User: The target is a DUF995 domain-containing protein from Gammaproteobacteria.

Target sequence: MFQEGQMNSTSRLYRDLFTTICTFLVITCTPLNALAKDLTGDEVAALISGNTVEAIHVSRGYKITTYYAPDGSYIQLSKGKRQQGKWHIDDNGCLCKQRGGKGGECRLIVEDGAIWKAYKIPRNMMKQRKHKRDFIKITQGNPNKL

Starting antibody Fv: VH: QVQLKQSDAELVKPGASVKISCKASGYNFTESILHWVKQKPEQGLDWIGYILALNDNTKYNEKFKDKVTLTADKSSSTASMHLNSLTSEDSAVYFCKRWEGDIEYWGQGTTLTVSS VL: DILMTQSHKFMSTSVGDRVSITCKASQDIENELAWYQQKPGRSPKVLIYSASTRATGVPDRFTGSGSGTDFTLTISNVQSEDLTDYFCQQEYDALNTFGVGTKLELK

Computed backbone of the complex, before any changes:
Amino acid sequence: MFQEGQMNSTSRLYRDLFTTICTFLVITCTPLNALAKDLTGDEVAALISGNTVEAIHVSRGYKITTYYAPDGSYIQLSKGKRQQGKWHIDDNGCLCKQRGGKGGECRLIVEDGAIWKAYKIPRNMMKQRKHKRDFIKITQGNPNKL
Amino acid sequence: QVQLKQSDAELVKPGASVKISCKASGYNFTESILHWVKQKPEQGLDWIGYILALNDNTKYNEKFKDKVTLTADKSSSTASMHLNSLTSEDSAVYFCKRWEGDIEYWGQGTTLTVSS
Amino acid sequence: DILMTQSHKFMSTSVGDRVSITCKASQDIENELAWYQQKPGRSPKVLIYSASTRATGVPDRFTGSGSGTDFTLTISNVQSEDLTDYFCQQEYDALNTFGVGTKLELK
């Protein structure tokens, strides 16, 4: 721990290194860490398979609780309604969910601080990805017996 | 029973700052997103932003990001909207809203009048 | 931004009629659209979400339809309390964009 009196080249070096590290961390925590924190398909599977995810629908604000079974099935409670379907990881590493209908919903999972964010990727790559969910809690197993 | 009770109407001078509060009761304040909406007479509704009280995560409409700061106090279950550098264009009714169970709840609205 | 356009600011009708209010999105928003009702001096109230799902407590004379960019709120058997303002709102992204509203008036 640095204290008074010992101002020398080592103290300046620590201050310079610390300033450089903080500046570098700020730069790397914005755009590059966002790209580095896009989860791979294997990382998404490790995060959710066999687990219960509590997420927030960001546009409406309500909580969604989903158990992702290792066999690729899911059970979800949203707005008091239970729904079932299938989940998988697609070739792009996105989490896809289908409710027995055609055209599943696929989302990119991004680690962002203490939570994960789920984004829809528009077919038109000139448009920004759409922030759909905040995953606020992940619990091992199916503790809510969904 | 879920309720969102907003602070009383405000009459303020241009250049001042104001805090509009939204107190939640009867449910889990931290695990949903609370949204703020502005309404000027005869001009419809403008979305301002949201806050997730769990971690103070916010998102703002770019139109309001330099005007508005959203905060949340978990201990009192109260969200607040801070508006700065007030002008007559800020005169409006401001609403908070959030979803609980299968119902979307709205506060009663807070009328802000900025008058010289 | 996703722009929400309600082409008619005012519409005239009579009690007992069937009326349709339209809303157009500037891009494909799938079924992620809500309809709100607002009475004078009151907070907005959600009627329909996810384009066609009626919110709890909303009478079945209110129906929502459409997907993609074109959406319709239909009120069958209009009642006197229905003569008020209606707004559409996209739920597709967190930047909640509202239409300017349609006022339903007595003919």

Expert: Every structure described here, and every gain or loss, is a computational estimate rather than a measurement.

User: Numbering each chain sequentially, with HC and LC for the antibody's heavy and light chains, what does HC Tyr50→Arg do?

Expert: It ranks far worse than the parent, here the starting design. Tyr50, in CDR-H2, only grazes target Val58, His131 and Asp134, and the arginine variant has no reliable pose. Such faint contacts do not explain so large a drop.

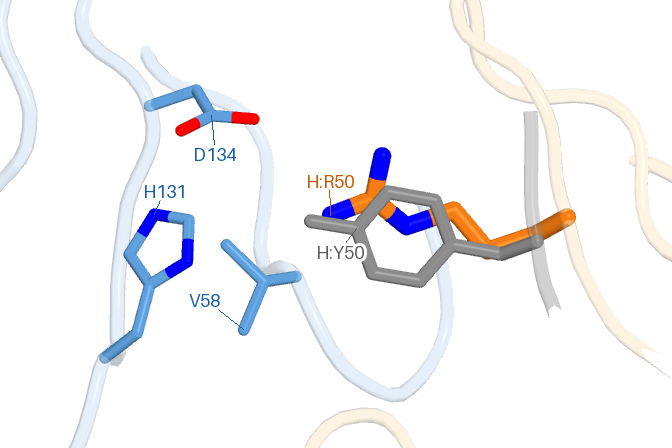
HC Tyr50→Arg beside target Val58, His131 and Asp134, with the old side chain gray, the new one orange and target residues blue. Throughout, dashed lines are the polar contacts of just the one model drawn; the discussion ignores those that don't recur across predictions.

User: What about HC Gly101→Tyr?

Expert: The variant is a poorer predicted binder and is set aside. This CDR-H3 glycine just brushes target Lys79. A bulky ring may be hard to fit there, though the new complex is too uncertain to tell.

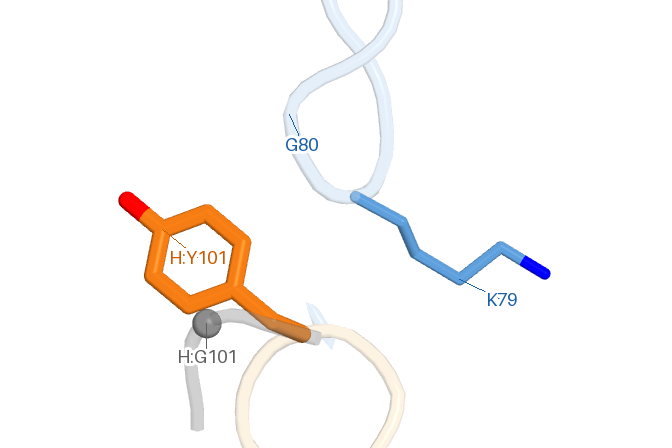
HC Gly101→Tyr with target Lys79 and Gly80.

User: And HC Tyr50→Val?

Expert: The predicted effect is strongly negative, so the parent stays. Valine is small and uncharged, yet like arginine it gives no dependable pose near target Val58, His131 and Asp134. Added charge therefore cannot account for both results.

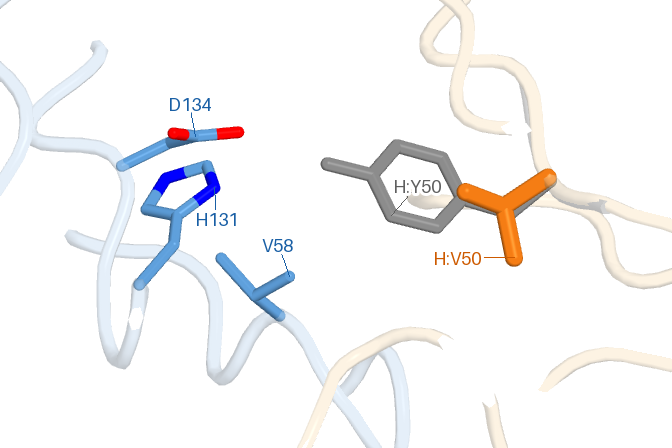
HC Tyr50→Val with target Val58, His131 and Asp134.

User: How does HC Ser32→Gly/HC Thr58→Asp/LC Asn96→Gln fare?

Expert: It ranks better and becomes the parent. In CDR-L3, Asn96 hardly reaches target Ser59, whereas the longer glutamine hydrogen-bonds to its backbone. HC Gly32 and Asp58 only skim the target.

Elsewhere, HC Tyr50 now rests on target His131 and hydrogen-bonds to Asp134, and HC Leu52 meets target Ile115. HC Leu54 loosens from target Ile136, and LC Glu91 gives up a backbone bond to target Ser59. Glutamine's reach may help, but the trial cannot separate the substitutions.

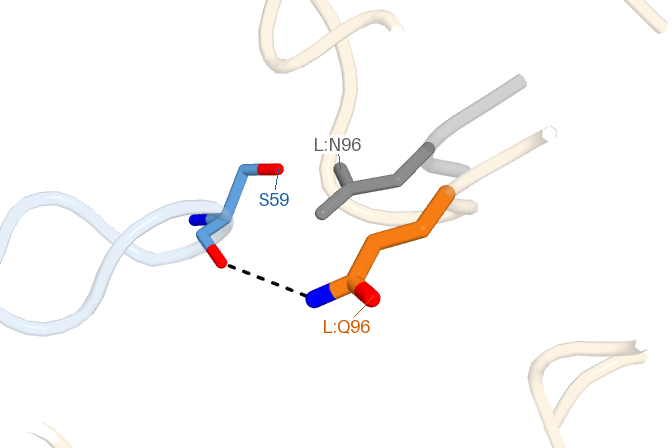
LC Asn96→Gln with target Ser59.

User: What happens with HC Leu54→Ala/HC Asn55→Asp/LC Tyr92→His?

Expert: This set is expected to reduce affinity sharply and is dropped. In CDR-L3, Tyr92 lies against target Lys120 and Lys130 and hydrogen-bonds to Lys120. Histidine keeps only the backbone bond to target Lys132, perhaps because its smaller ring covers the lysine chains less well. In CDR-H2, Ala54 loses a faint contact with target Ile136 and Asp55 leaves target Ala114, so the cost may be shared.

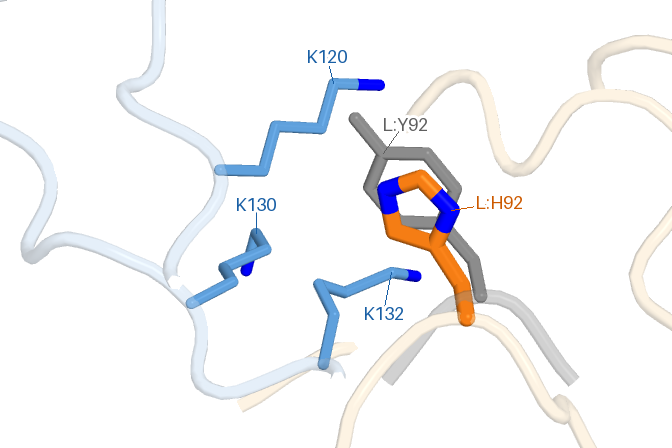
LC Tyr92→His with target Lys120, Lys130 and Lys132.

User: What is the effect of HC Leu52→Phe?

Expert: It ranks far worse, and leucine stays. In the parent this CDR-H2 residue sits against target Ile115. Phenylalanine is also hydrophobic, but no trustworthy pose emerges, suggesting that its broad, rigid ring fits poorly.

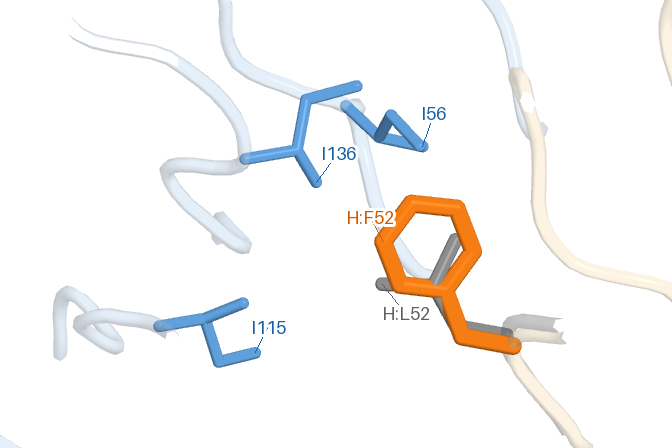
HC Leu52→Phe, overlaid on the parent's pose, with target Ile56, Ile115 and Ile136.

User: And LC Tyr49→His/LC Tyr92→Phe/LC Asp93→Glu?

Expert: The result is a much poorer predicted binder with no reliable pose, and it is not kept. Framework Tyr49 lightly touches target Arg60 and Lys79. Phe92 lacks the hydroxyl for bonding to target Lys120, while Glu93 lengthens a side chain that lies on target Lys130 and bonds to the backbone of His131. Any of these could matter.

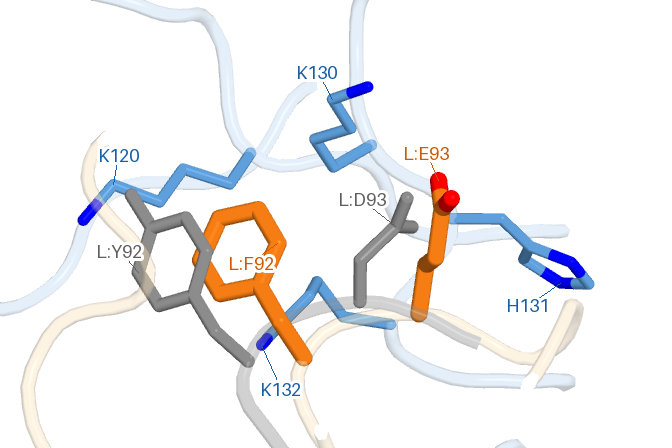
LC Tyr92→Phe/LC Asp93→Glu with target Lys120, Lys130, His131 and Lys132.

User: What about HC Leu52→Phe/HC Leu54→Val/LC Glu30→Ser/LC Glu91→Tyr?

Expert: The predicted effect is strongly negative, leaving the parent in place. The pose is unresolved, but the substitutions remove the acids that pair LC Glu30 with target Lys120 and LC Glu91 with target Arg60. Since HC Leu52→Phe is very costly alone, little can be concluded about the others.

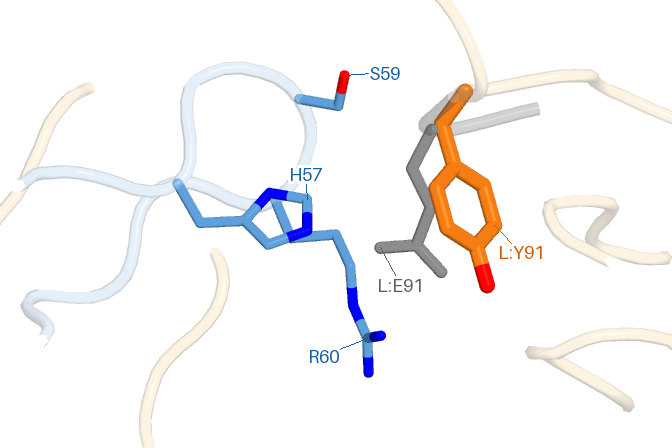
LC Glu91→Tyr with target His57, Ser59 and Arg60.

User: How does HC Gly101→Asp/LC Glu30→Asp/LC Ala55→His/LC Glu91→Asp compare?

Expert: It is expected to enhance affinity and becomes the new parent. In CDR-L3, Glu91 rests on target His57 and forms a salt bridge with Arg60. The shorter aspartate keeps that bridge, nestles against target Ser59 and Arg60, and hydrogen-bonds to Ser59.

HC Asp101 and LC His55 make no lasting contact, and LC Asp30 and Tyr92 both let go of target Lys120. A snugger fit at LC 91 is a plausible reason for the gain, though it is not isolated.

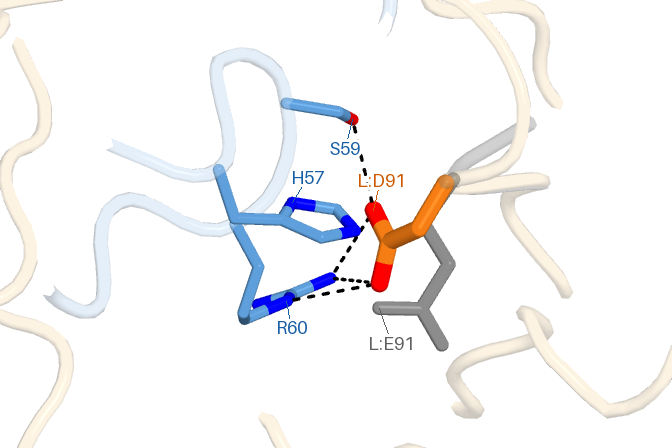
LC Glu91→Asp with target His57, Ser59 and Arg60.

User: What does LC Asp91→Asn do?

Expert: It ranks worse, so aspartate stays. Asparagine is about the same size and hydrogen-bonds to target Ser59 and Arg60, but it cannot form the salt bridge. Other contacts rearrange too, yet this single substitution suggests that the negative charge beside the target's arginine matters.

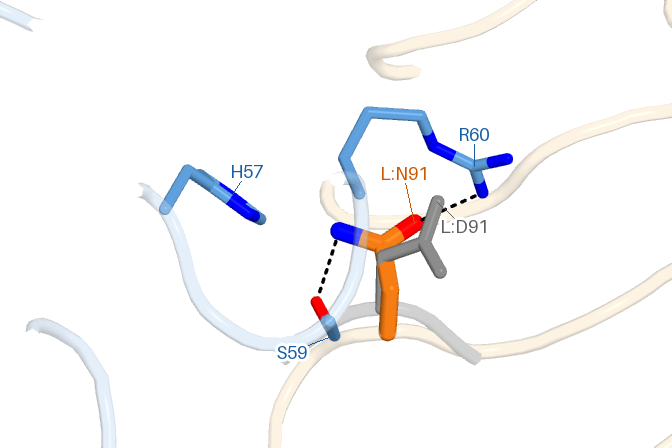
LC Asp91→Asn with target His57, Ser59 and Arg60.

User: And HC Ile33→Trp/LC Gln89→Met/LC Asp91→Lys?

Expert: This is a far poorer predicted binder and is discarded. Lys91 bonds to the backbone of target Ser59 but replaces the partner of target Arg60 with a like charge. Met89 loses glutamine's light touch on that target loop. In CDR-H1, Ile33 lies on target Ile56 and Val58, whereas tryptophan meets Ile56, Asp134 and Ile136. The pose shifts, and HC His35 loses its bonds to the backbone of target Val58 and Ser59. Charge reversal and added bulk may both contribute.

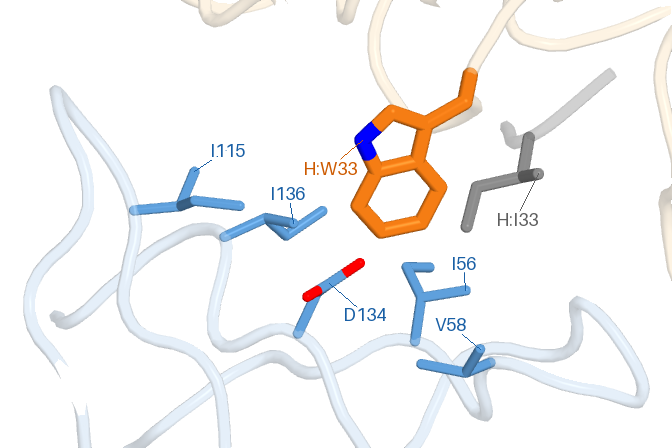
HC Ile33→Trp with target Ile56, Val58, Ile115, Asp134 and Ile136.

User: What comes of HC Tyr50→Phe/LC Ser50→Asn/LC Asp93→Asn?

Expert: It ranks far worse, and the parent is unchanged. HC Phe50 loses tyrosine's hydrogen bond to target Asp134 and its contact with His131. In CDR-L2, Asn50 loses serine's bond to target Lys79. LC Asn93 stays on target Lys130, now without a complementary charge, and trades a bond to target His131 for one to Ser59. No single loss can be blamed.

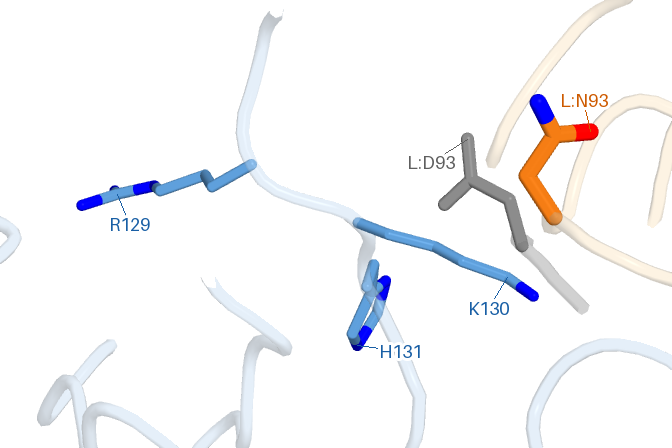
LC Asp93→Asn with target Arg129, Lys130 and His131.

User: What about HC Glu31→Tyr/HC Asn55→Tyr/HC Asn57→Gln/LC Gln96→Tyr?

Expert: These are expected to reduce affinity greatly, and none is kept. In the parent, HC Glu31 grazes target Ile56, Lys63 and Ile136, HC Asn55 and Asn57 rest on target Ala114 and Ile115, and LC Gln96 bonds to target Ser59. Every replacement is larger, so crowding is possible, but there is no credible pose to check.

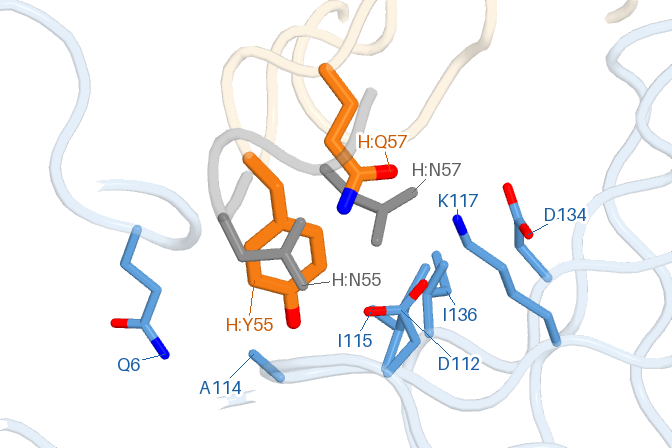
HC Asn55→Tyr/HC Asn57→Gln with target Gln6, Asp112, Ala114, Ile115, Lys117, Asp134 and Ile136.

User: And HC Tyr50→Gly?

Expert: The predicted effect is positive, and the variant becomes the parent. Glycine gives up tyrosine's contacts with target His131 and Asp134 and makes no steady ones itself. The pose shifts: HC Ile33 leaves target Val58 to lie against Gly61, forming a backbone-to-backbone hydrogen bond, and HC Glu31 settles on target Lys63.

Removing the side chain may let the antibody seat differently. That would fit arginine, valine and phenylalanine giving no gain, although those trials use other parents and phenylalanine comes with other substitutions.

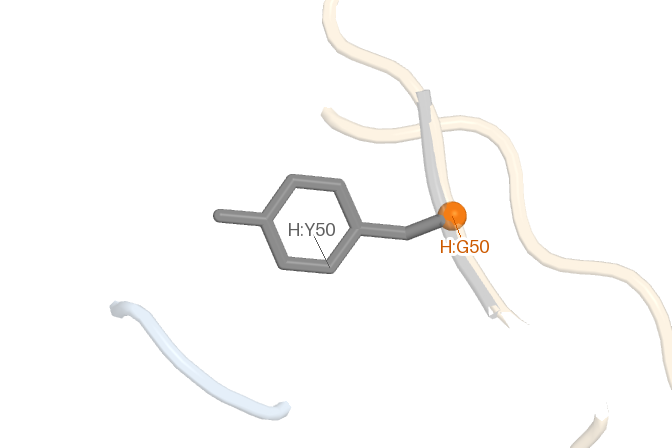
HC Tyr50→Gly, with the earlier binder overlaid on the new pose and no target residue close enough to draw.

User: Which design ranks best overall?

Expert: The one carrying HC Ser32→Gly/Tyr50→Gly/Thr58→Asp/Gly101→Asp and LC Glu30→Asp/Ala55→His/Glu91→Asp/Asn96→Gln. It ranks far better than the start, and its predicted interface is confident.

Final sequence: VH: QVQLKQSDAELVKPGASVKISCKASGYNFTEGILHWVKQKPEQGLDWIGGILALNDNDKYNEKFKDKVTLTADKSSSTASMHLNSLTSEDSAVYFCKRWEDDIEYWGQGTTLTVSS VL: DILMTQSHKFMSTSVGDRVSITCKASQDIDNELAWYQQKPGRSPKVLIYSASTRHTGVPDRFTGSGSGTDFTLTISNVQSEDLTDYFCQQDYDALQTFGVGTKLELK

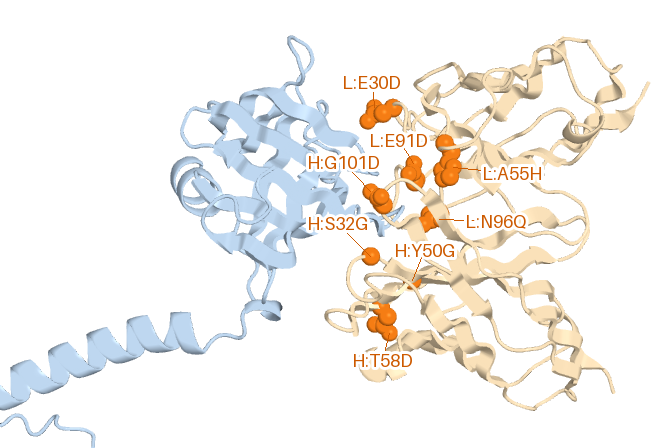
The whole final complex, with the target pale blue, the binder pale orange and side chains that differ from the start as orange spheres.

User: What does this target want from a binder?

Expert: The predictions favor a polar, acidic pocket around the target's Val58–Ser59–Arg60 loop. Target Arg60 pairs with LC Asp91 and HC Glu104 and hydrogen-bonds to LC Tyr36 and Gln89, while HC His35 and LC Gln96 bond to the loop's backbone. The acid at LC 91 has the most direct support.

Around this center, the modelled interface matches target lysines with acids: HC Glu31 with Lys63, LC Asp30 with Lys120, LC Glu32 with Lys132 and LC Asp93 with Lys130. Aromatics cover the long basic side chains, with HC Trp99 on target Arg60 and Lys79, LC Tyr49 on Lys79 and LC Tyr92 on Lys130. Aliphatic HC Ile33, Leu52 and Leu54 meet target Ile56 and Ile136. Most of these are not tested individually.

At HC 50, the predictions favor glycine in the final background. They argue against arginine or valine there, against phenylalanine at HC 52 or tyrosine at HC 101, and against removing the negative charge at LC 91.